# Mutating a nanobody against an Endozoicomonas SH3 domain-containing protein

The target is an SH3 domain-containing protein from Endozoicomonas.

Target sequence: MKTVKVLEDYQASFPDPVTFNEGDNLTLGKSDEEFPGWIWVTVSSGKEGWAPLPLIRRLSQKQGTAIEDYTARELNIKAGEELKILRELNAWAWVENRVKESGWVPVSKLDQTSDTSFG

Starting nanobody sequence: EVQLLESGGGLVQPGGSLRLSCAASGFTIEDYFMSWVRQAPGKGPEWVSGIGMTSDKTYYADSVKGRFTISRDNSKNTLYLQMNSLRAEDTAVYYCAKATPLSMSGDLGYRGQGTLVTVSS

Modelled complex:
Amino acid sequence: MKTVKVLEDYQASFPDPVTFNEGDNLTLGKSDEEFPGWIWVTVSSGKEGWAPLPLIRRLSQKQGTAIEDYTARELNIKAGEELKILRELNAWAWVENRVKESGWVPVSKLDQTSDTSFG
Amino acid sequence: EVQLLESGGGLVQPGGSLRLSCAASGFTIEDYFMSWVRQAPGKGPEWVSGIGMTSDKTYYADSVKGRFTISRDNSKNTLYLQMNSLRAEDTAVYYCAKATPLSMSGDLGYRGQGTLVTVSS
């Protein structure tokens, strides 16, 4: 787990990110070969979106169950802000800010060179 | 291999309408989440609308709900955006995008060269 600085502002605009809880049944779509580790899912409410493959126990080609809670929520961030990186998956990082808000942000908006702990 | 060609932009008065088209090749649009994304001068990309895989749901940013309608014609492998009640703030280059993780928000994805929409008196 490391703390980094934000290089550029990023603002999420997608209004309806997919969310599921541990144990939920998921309908599985395509895996993305260009961005490995992401799979398209549809939850029982009909919401759909990309989710990390490691969070899913696949039962068949089109069915799986969630191993843990997940949201595709993105986080609005501003240049100069410090964020804690909790997880990275191909081009995206799940981060937490100082007020304990969390979400996905593009890795390209983060200072890739640094752990800002104790300088 | 993946190619997207947007068209239908132009100059239009406030309150007017335009219909954008996006001809896709190299993939079948009904197999992917497809989006329209716009970029106004001096601003970052803004996701506008999306349509789910196969026959599914349509999605809209709050700024365009009730005014824009996304659709597709699978026989022509073409995505559309009907834009009504246009406003000056809708002025932007509009791109169609094949969604990739998590490019639905406009940051990373396949896009064409775009088509310019200018809303001005």
């Amino acid at each position: 787990m490391k703390t980094v600085k934000v290089l550029e502002d990023y603002q999420a605009s997608f209004p309806d990110p997919v969310t599921f809880n541990e144990g939920d049944n998921l309908t599985l779509g395509k895996s993305d070969e260009e961005f490995p580790g992401w799979i398209w899912v549809t939850v029982s409410s009909g919401k759909e979106g990309w989710a990390p493959l490691p969070l899913i126990r696949r039962l068949s080609q089109k069915q799986g169950t969630a191993i843990e809670d997940y949201t595709a929520r993105e986080l609005n961030i501003k240049a100069g802000e410090e964020l804690k990186i909790l997880r990275e998956l191909n081009a995206w990082a799940w981060v937490e800010n100082r007020v304990k808000e969390s979400g996905w942000v593009p890795v390209s908006k983060l200072d890739q060179t640094s752990d800002t702990s104790f300088g | 291999e993946v190619q997207l060609l947007e068209s239908g932009g132009g100059l239009v008065q406030p309150g007017g309408s335009l219909r954008l088209s996006c001809a896709a090749s190299g993939f079948t649009i009904e197999d992917y989440f497809m989006s329209w994304v716009r970029q106004a001068p001096g601003k970052g990309p803004e996701w506008v609308s999306g349509i789910g895989m196969t026959s599914d749901k349509t999605y809209y940013a709050d700024s365009v709900k009730g005014r824009f309608t996304i659709s597709r014609d699978n026989s022509k492998n073409t995505l559309y955006l009907q834009m009504n009640s246009l406003r000056a703030e809708d002025t932007a280059v509009y791109y169609c995008a094949k969604a990739t993780p998590l490019s639905m928000s406009g940051d990373l994805g396949y896009r064409g060269q775009g088509t310019l929409v200018t809303v001005s008196s």

All structures and binding outcomes described here are computed predictions, and none has been measured.

## Mutant 1

The nanobody receives glycine in place of Asp56, aspartate in place of Ala99 and leucine in place of Met104. Predicted affinity is lower than for the starting design, our initial reference. Met104 originally rests against target Phe14, while Ala99 grazes target Trp50, where a charge may be unwelcome. The mutant cannot be placed reliably.

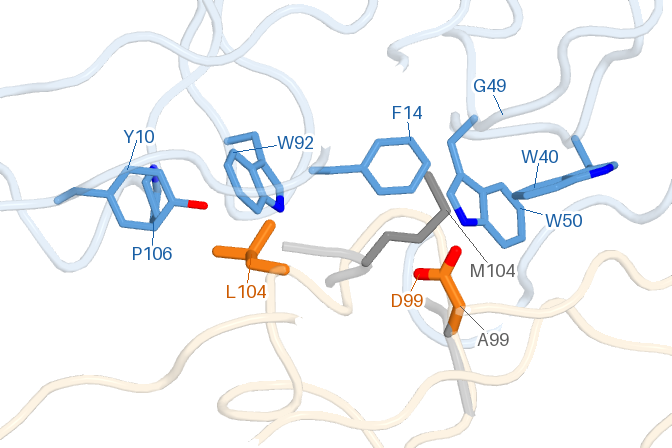
Leu104 and Asp99 overlaid on the reference pose near target Phe14 and Trp50, with old side chains gray, new ones orange and target residues blue. In every panel, a dashed line is a polar contact in that particular model; the text follows the consensus of the predictions, so the two can differ.

## Mutant 2

With tryptophan in place of both Asp31 and Phe33, and aspartate in place of Pro101, predicted affinity is much lower. In the reference, Phe33 meets target Phe14 and Trp40, and Pro101 nestles among target Asp32, Phe35, Trp38 and Trp50. Aspartate plausibly suits that aromatic, partly acidic pocket poorly, though the new geometry is uncertain.

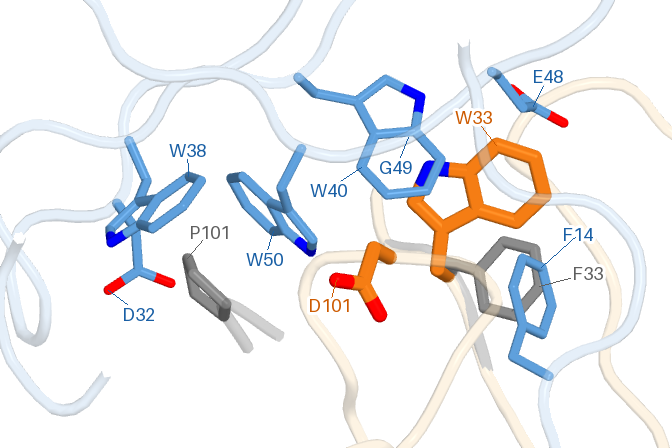
Asp101 and Trp33 overlaid on the reference pose, with target Phe14, Asp32, Trp38 and Trp40.

## Mutant 3

Leucine in place of Tyr32 and arginine in place of Phe33 have a negative predicted effect. The original rings lie against target Lys30 and target Phe14 and Trp40, respectively. No dependable pose emerges, so lost aromatic packing is only a possible cause.

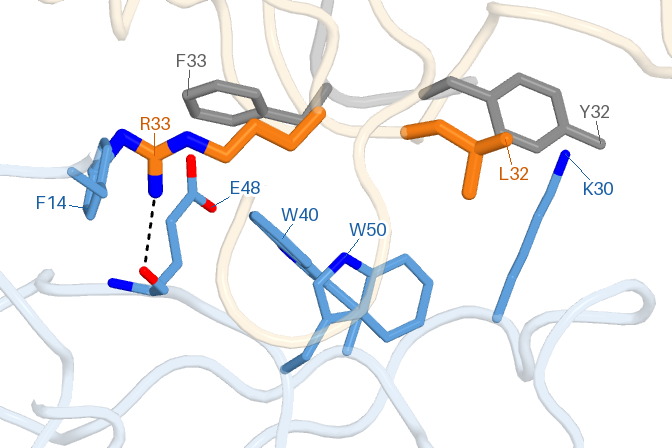
Arg33 and Leu32, with target Phe14, Lys30 and Trp40.

## Mutant 4

With glycine in place of Tyr32 and proline in place of Leu102, the modelled interface improves. Gly32 gives up the contact with target Lys30. Pro102, in the CDR3 loop, keeps target Trp38 and Trp92 but loses Trp104, while binder Ser103 gains a hydrogen bond to target Glu74. Proline may stiffen the loop usefully, although either mutation could be responsible. This becomes the reference.

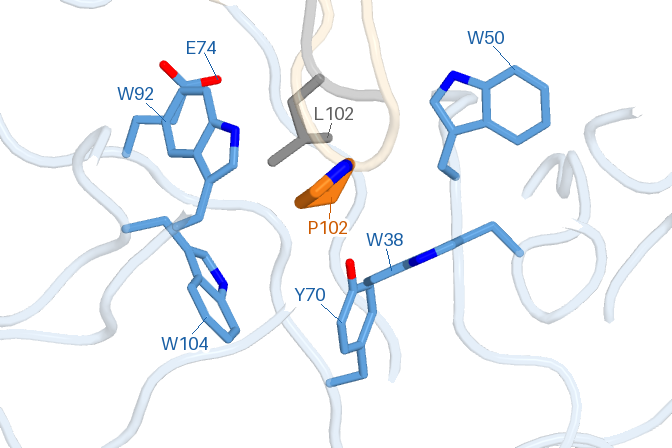
Proline in place of Leu102, with target Trp38, Glu74 and Trp92.

## Mutant 5

Phenylalanine in place of Asp31, alanine in place of Pro102 and isoleucine in place of Ser103 lower predicted affinity sharply. The binding mode is unresolved, but these side chains cannot reproduce Asp31's salt bridge with target Lys30 or Ser103's hydrogen bond to target Glu74.

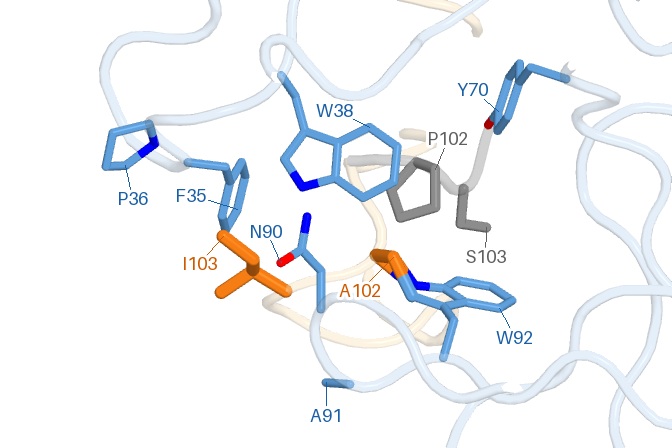
Ala102 and Ile103, with target Phe35, Trp38 and Trp92.

## Mutant 6

A design with arginine in place of Lys57, tryptophan in place of Pro102 and tyrosine in place of Ser103 is expected to be a far weaker binder. Lys57 normally touches target Glu48, and the compact Pro102 and Ser103 both meet target Trp92. Large rings may crowd that spot, though no trustworthy pose confirms it.

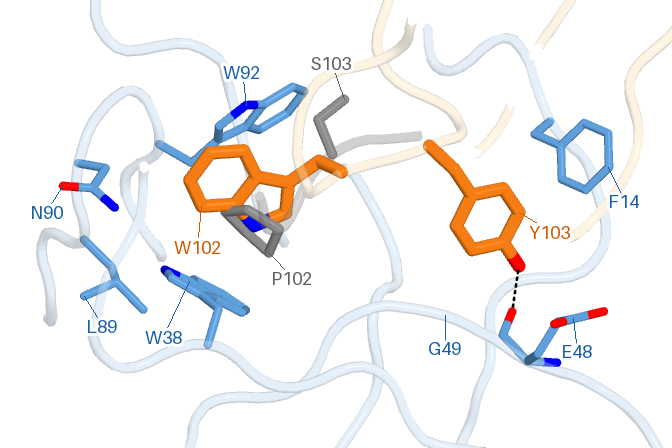
Trp102 and Tyr103, with target Trp38, Asn90 and Trp92.

## Mutant 7

With tryptophan in place of Phe33, methionine in place of Pro101 and tyrosine in place of Ser105, the predicted effect is strongly negative. Reference Pro101 fits against target Asp32, Trp38 and Trp50, and Ser105 hydrogen-bonds to the backbone of target Ser13. The larger replacements may prevent this close approach, but their positions are uncertain.

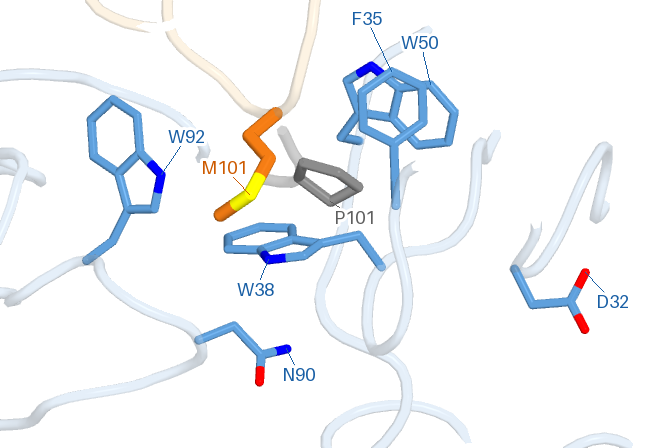
Methionine in place of Pro101, with target Asp32, Trp38 and Trp50.

## Mutant 8

Leucine in place of Pro102, asparagine in place of Asp107 and glutamate in place of Leu108 give lower predicted affinity. Leu102 additionally reaches target Ala72 and Trp104, Asn107 hydrogen-bonds to the backbone of target Gln11, and Glu108 pairs with target Lys109. However, Ser103's bond to target Glu74 disappears. That loss, or a looser loop, may outweigh the gains.

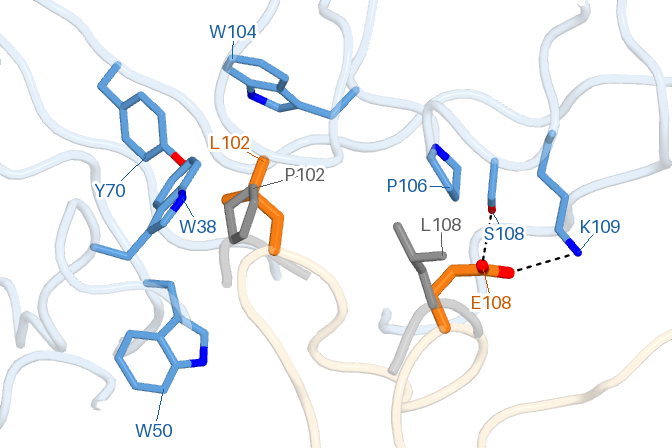
Leu102 and Glu108, with target Trp38, Trp104 and Lys109.

## Mutant 9

This mutant has glutamate in place of Met53, arginine in place of Lys57, glycine in place of Pro102 and threonine in place of Ser103. The modelled interface deteriorates greatly, leaving no reliable arrangement. Met53 had covered target Trp40 and Trp50, probably poor partners for a carboxylate, and glycine may slacken CDR3.

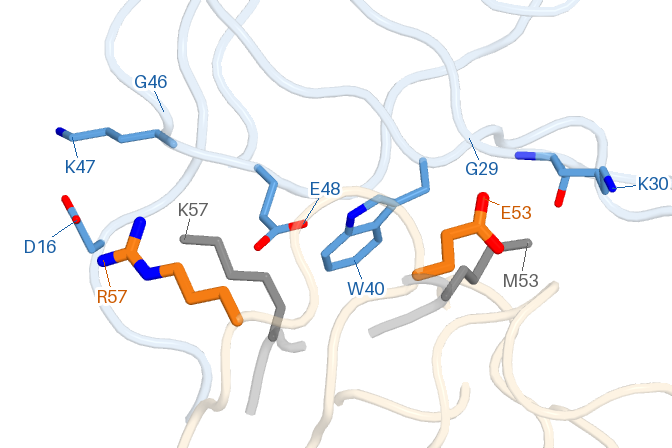
Glu53 and Arg57, with target Trp40, Gly46 and Glu48.

## Mutant 10

Tryptophan in place of Tyr59 and isoleucine in place of Leu108 leave predicted affinity essentially unchanged. Position 59 switches its hydrogen bond from target Glu48 to Asp16. Ile108 adds target Tyr10 and Pro106, while binder Trp47 loses target Ser13. These exchanges seem to balance, and the reference stays.

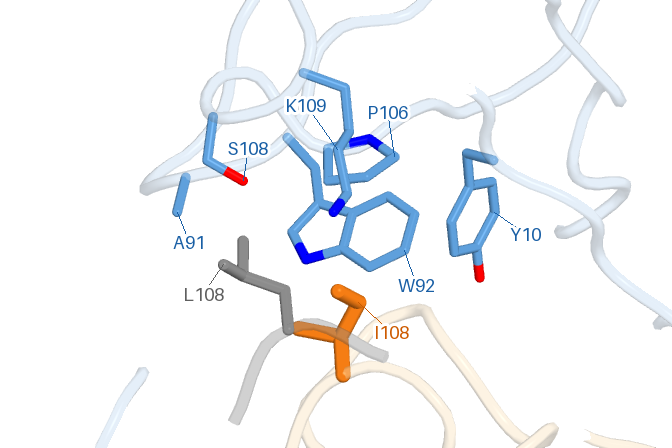
Isoleucine in place of Leu108, with target Tyr10, Trp92 and Pro106.

## Mutant 11

With leucine in place of Pro102 and isoleucine in place of Met104, predicted affinity is much lower. Flexible Met104 lies against target Phe14, Trp40 and Gly49. Isoleucine branches close to the backbone and may fit badly there, compounding the loss of proline, but no convincing pose is available.

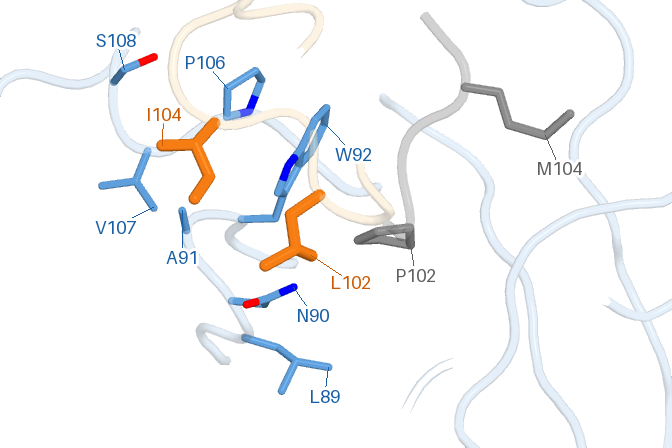
Leu102 and Ile104 overlaid on the reference pose, with target Asn90, Trp92 and Pro106.

## Mutant 12

Tyrosine in place of Gly32, arginine in place of Lys57 and leucine in place of both Pro102 and Met104 have a negative predicted effect. CDR3 appears to shift: Leu104 takes over target Trp38 and Trp92, and Leu102 moves to target Phe35. Ser103 loses target Glu74 and Leu108 loses target Trp92. Arg57's new bond to the backbone of target Gly46 apparently cannot compensate.

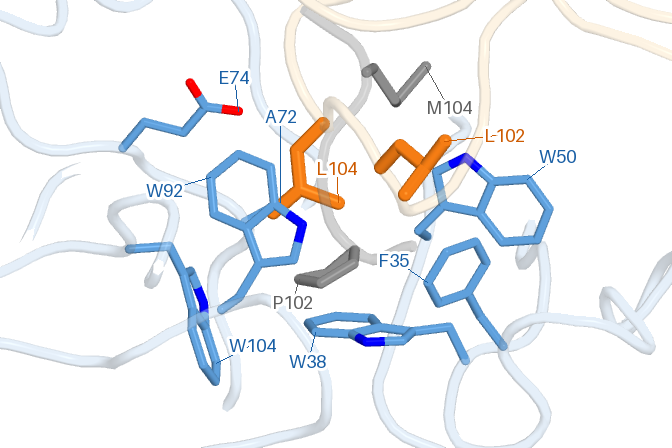
Leu104 and Leu102, with target Phe35, Trp38 and Trp92.

## Mutant 13

With proline in place of Met53, phenylalanine in place of Met104 and glutamate in place of Leu108, predicted affinity is higher. Pro53 retains target Trp40 and Trp50. Phe104 retains target Phe14, Trp40 and Gly49, an aromatic setting that plausibly favors a ring. Glu108 stays on target Trp92 and adds packing with Pro106, a hydrogen bond to Ser108 and a salt bridge with Lys109, all on the target. No mutation is isolated, and all three enter the reference.

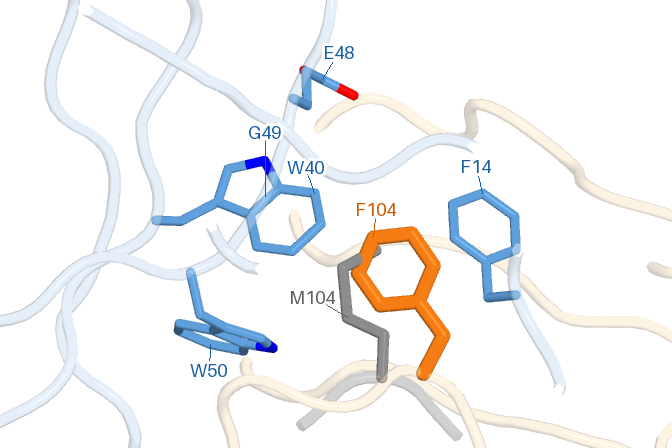
Phenylalanine in place of Met104, with target Phe14, Trp40 and Gly49.

## Mutant 14

Given aspartate in place of Glu30, tyrosine in place of Phe33 and alanine in place of Ser103, the nanobody is expected to be a weaker binder. Asp30 gains a salt bridge with target Lys30, and Tyr33 stays on target Trp40. Losses may matter more: alanine drops the hydrogen bond to target Glu74, and binder Tyr59 leaves target Phe14.

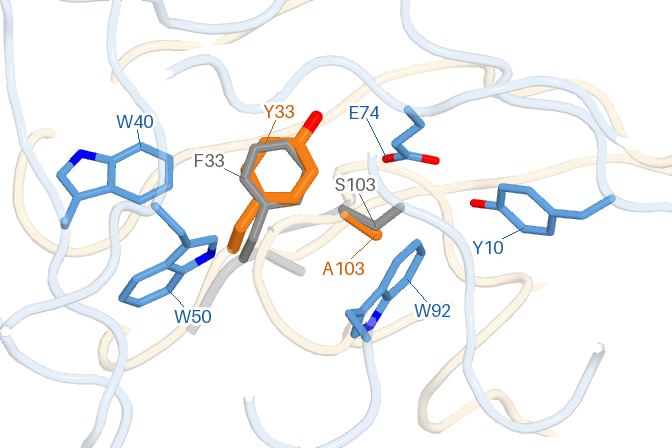
Ala103 and Tyr33, with target Trp40, Glu74 and Trp92.

## Mutant 15

With tyrosine in place of both Glu30 and Ser103, tryptophan in place of Thr100 and methionine in place of Phe104, the modelled interface deteriorates. Much of the packing survives, but positions 100 and 103 lose their hydrogen bonds to target Trp92 and Glu74, and Met104 misses target Gly49. Bulk seems a poor substitute for those interactions.

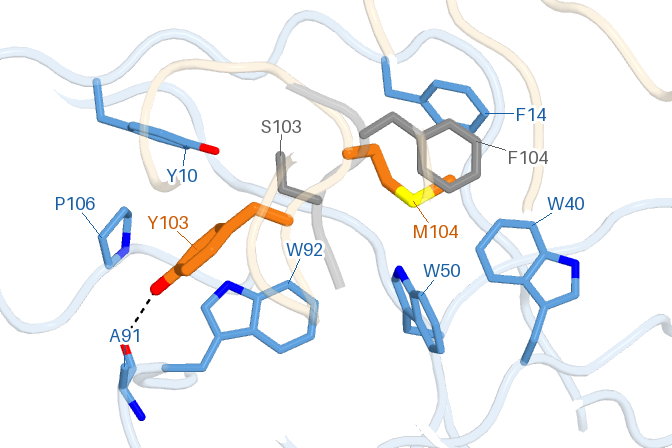
Tyr103 and Met104, with target Phe14, Trp40, Trp92 and Pro106.

## Mutant 16

This mutant carries tyrosine in place of Phe33, phenylalanine in place of Gly52, isoleucine in place of Pro53 and alanine in place of Ser103. The predicted effect is positive, and all four are kept. Whereas Gly52 only brushes target Trp40, Phe52 extends from CDR2 to target Phe14, Trp40 and Glu48. Tyr33 moves to target Phe14, and Ile53 makes no lasting contact. Binder Trp47 gains target Pro15 and Tyr59 bonds to target Asp16, although Lys98 loses its salt bridge with target Asp32.

Tyr33 and Ala103 also appear in mutant 14, so the gain more likely involves positions 52 and 53, perhaps through Phe52 filling empty space.

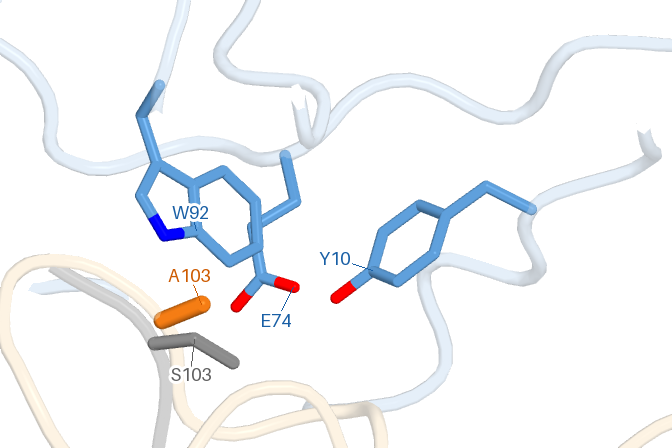
Alanine in place of Ser103, with target Tyr10, Glu74 and Trp92.

## What the target wants

Mutant 16 is the best design overall, with predicted affinity far above the start. It carries Gly32, Tyr33, Phe52, Ile53, Pro102, Ala103, Phe104 and Glu108.

Final sequence: EVQLLESGGGLVQPGGSLRLSCAASGFTIEDGYMSWVRQAPGKGPEWVSGIFITSDKTYYADSVKGRFTISRDNSKNTLYLQMNSLRAEDTAVYYCAKATPPAFSGDEGYRGQGTLVTVSS

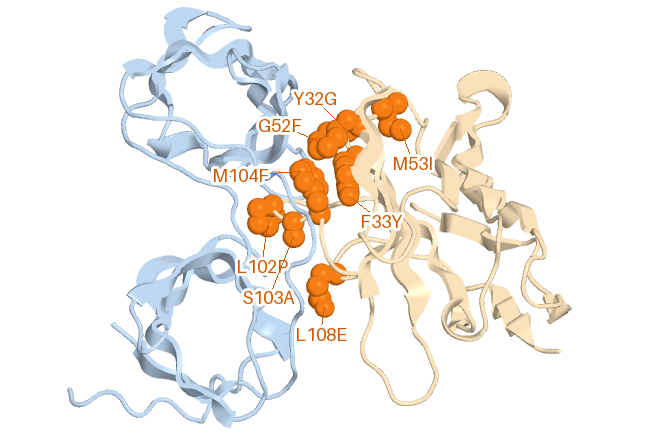
The final complex, with the target pale blue, the binder pale orange and side chains that differ from the start as orange spheres.

The predictions favor rings against this target's aromatic surface. Binder Tyr33, Trp47, Phe52, Tyr59 and Phe104 gather around target Phe14, with Phe52 and Phe104 also covering target Trp40. Compact, rigid prolines at 101 and 102 suit the region around target Trp38.

Around this core, the models favor matched polar groups: acids at binder positions 30 and 31 for target Lys30, Glu108 for target Lys109, and a small hydroxyl at 105 for the target backbone and Glu74. Position 103 does best small, as serine or alanine.

The predictions disfavor replacing either proline, bulk at 103 or 105, leucine or isoleucine at 104, and charges at 33, 53, 99 or 101. Because every mutant combines mutations, these preferences remain inferences.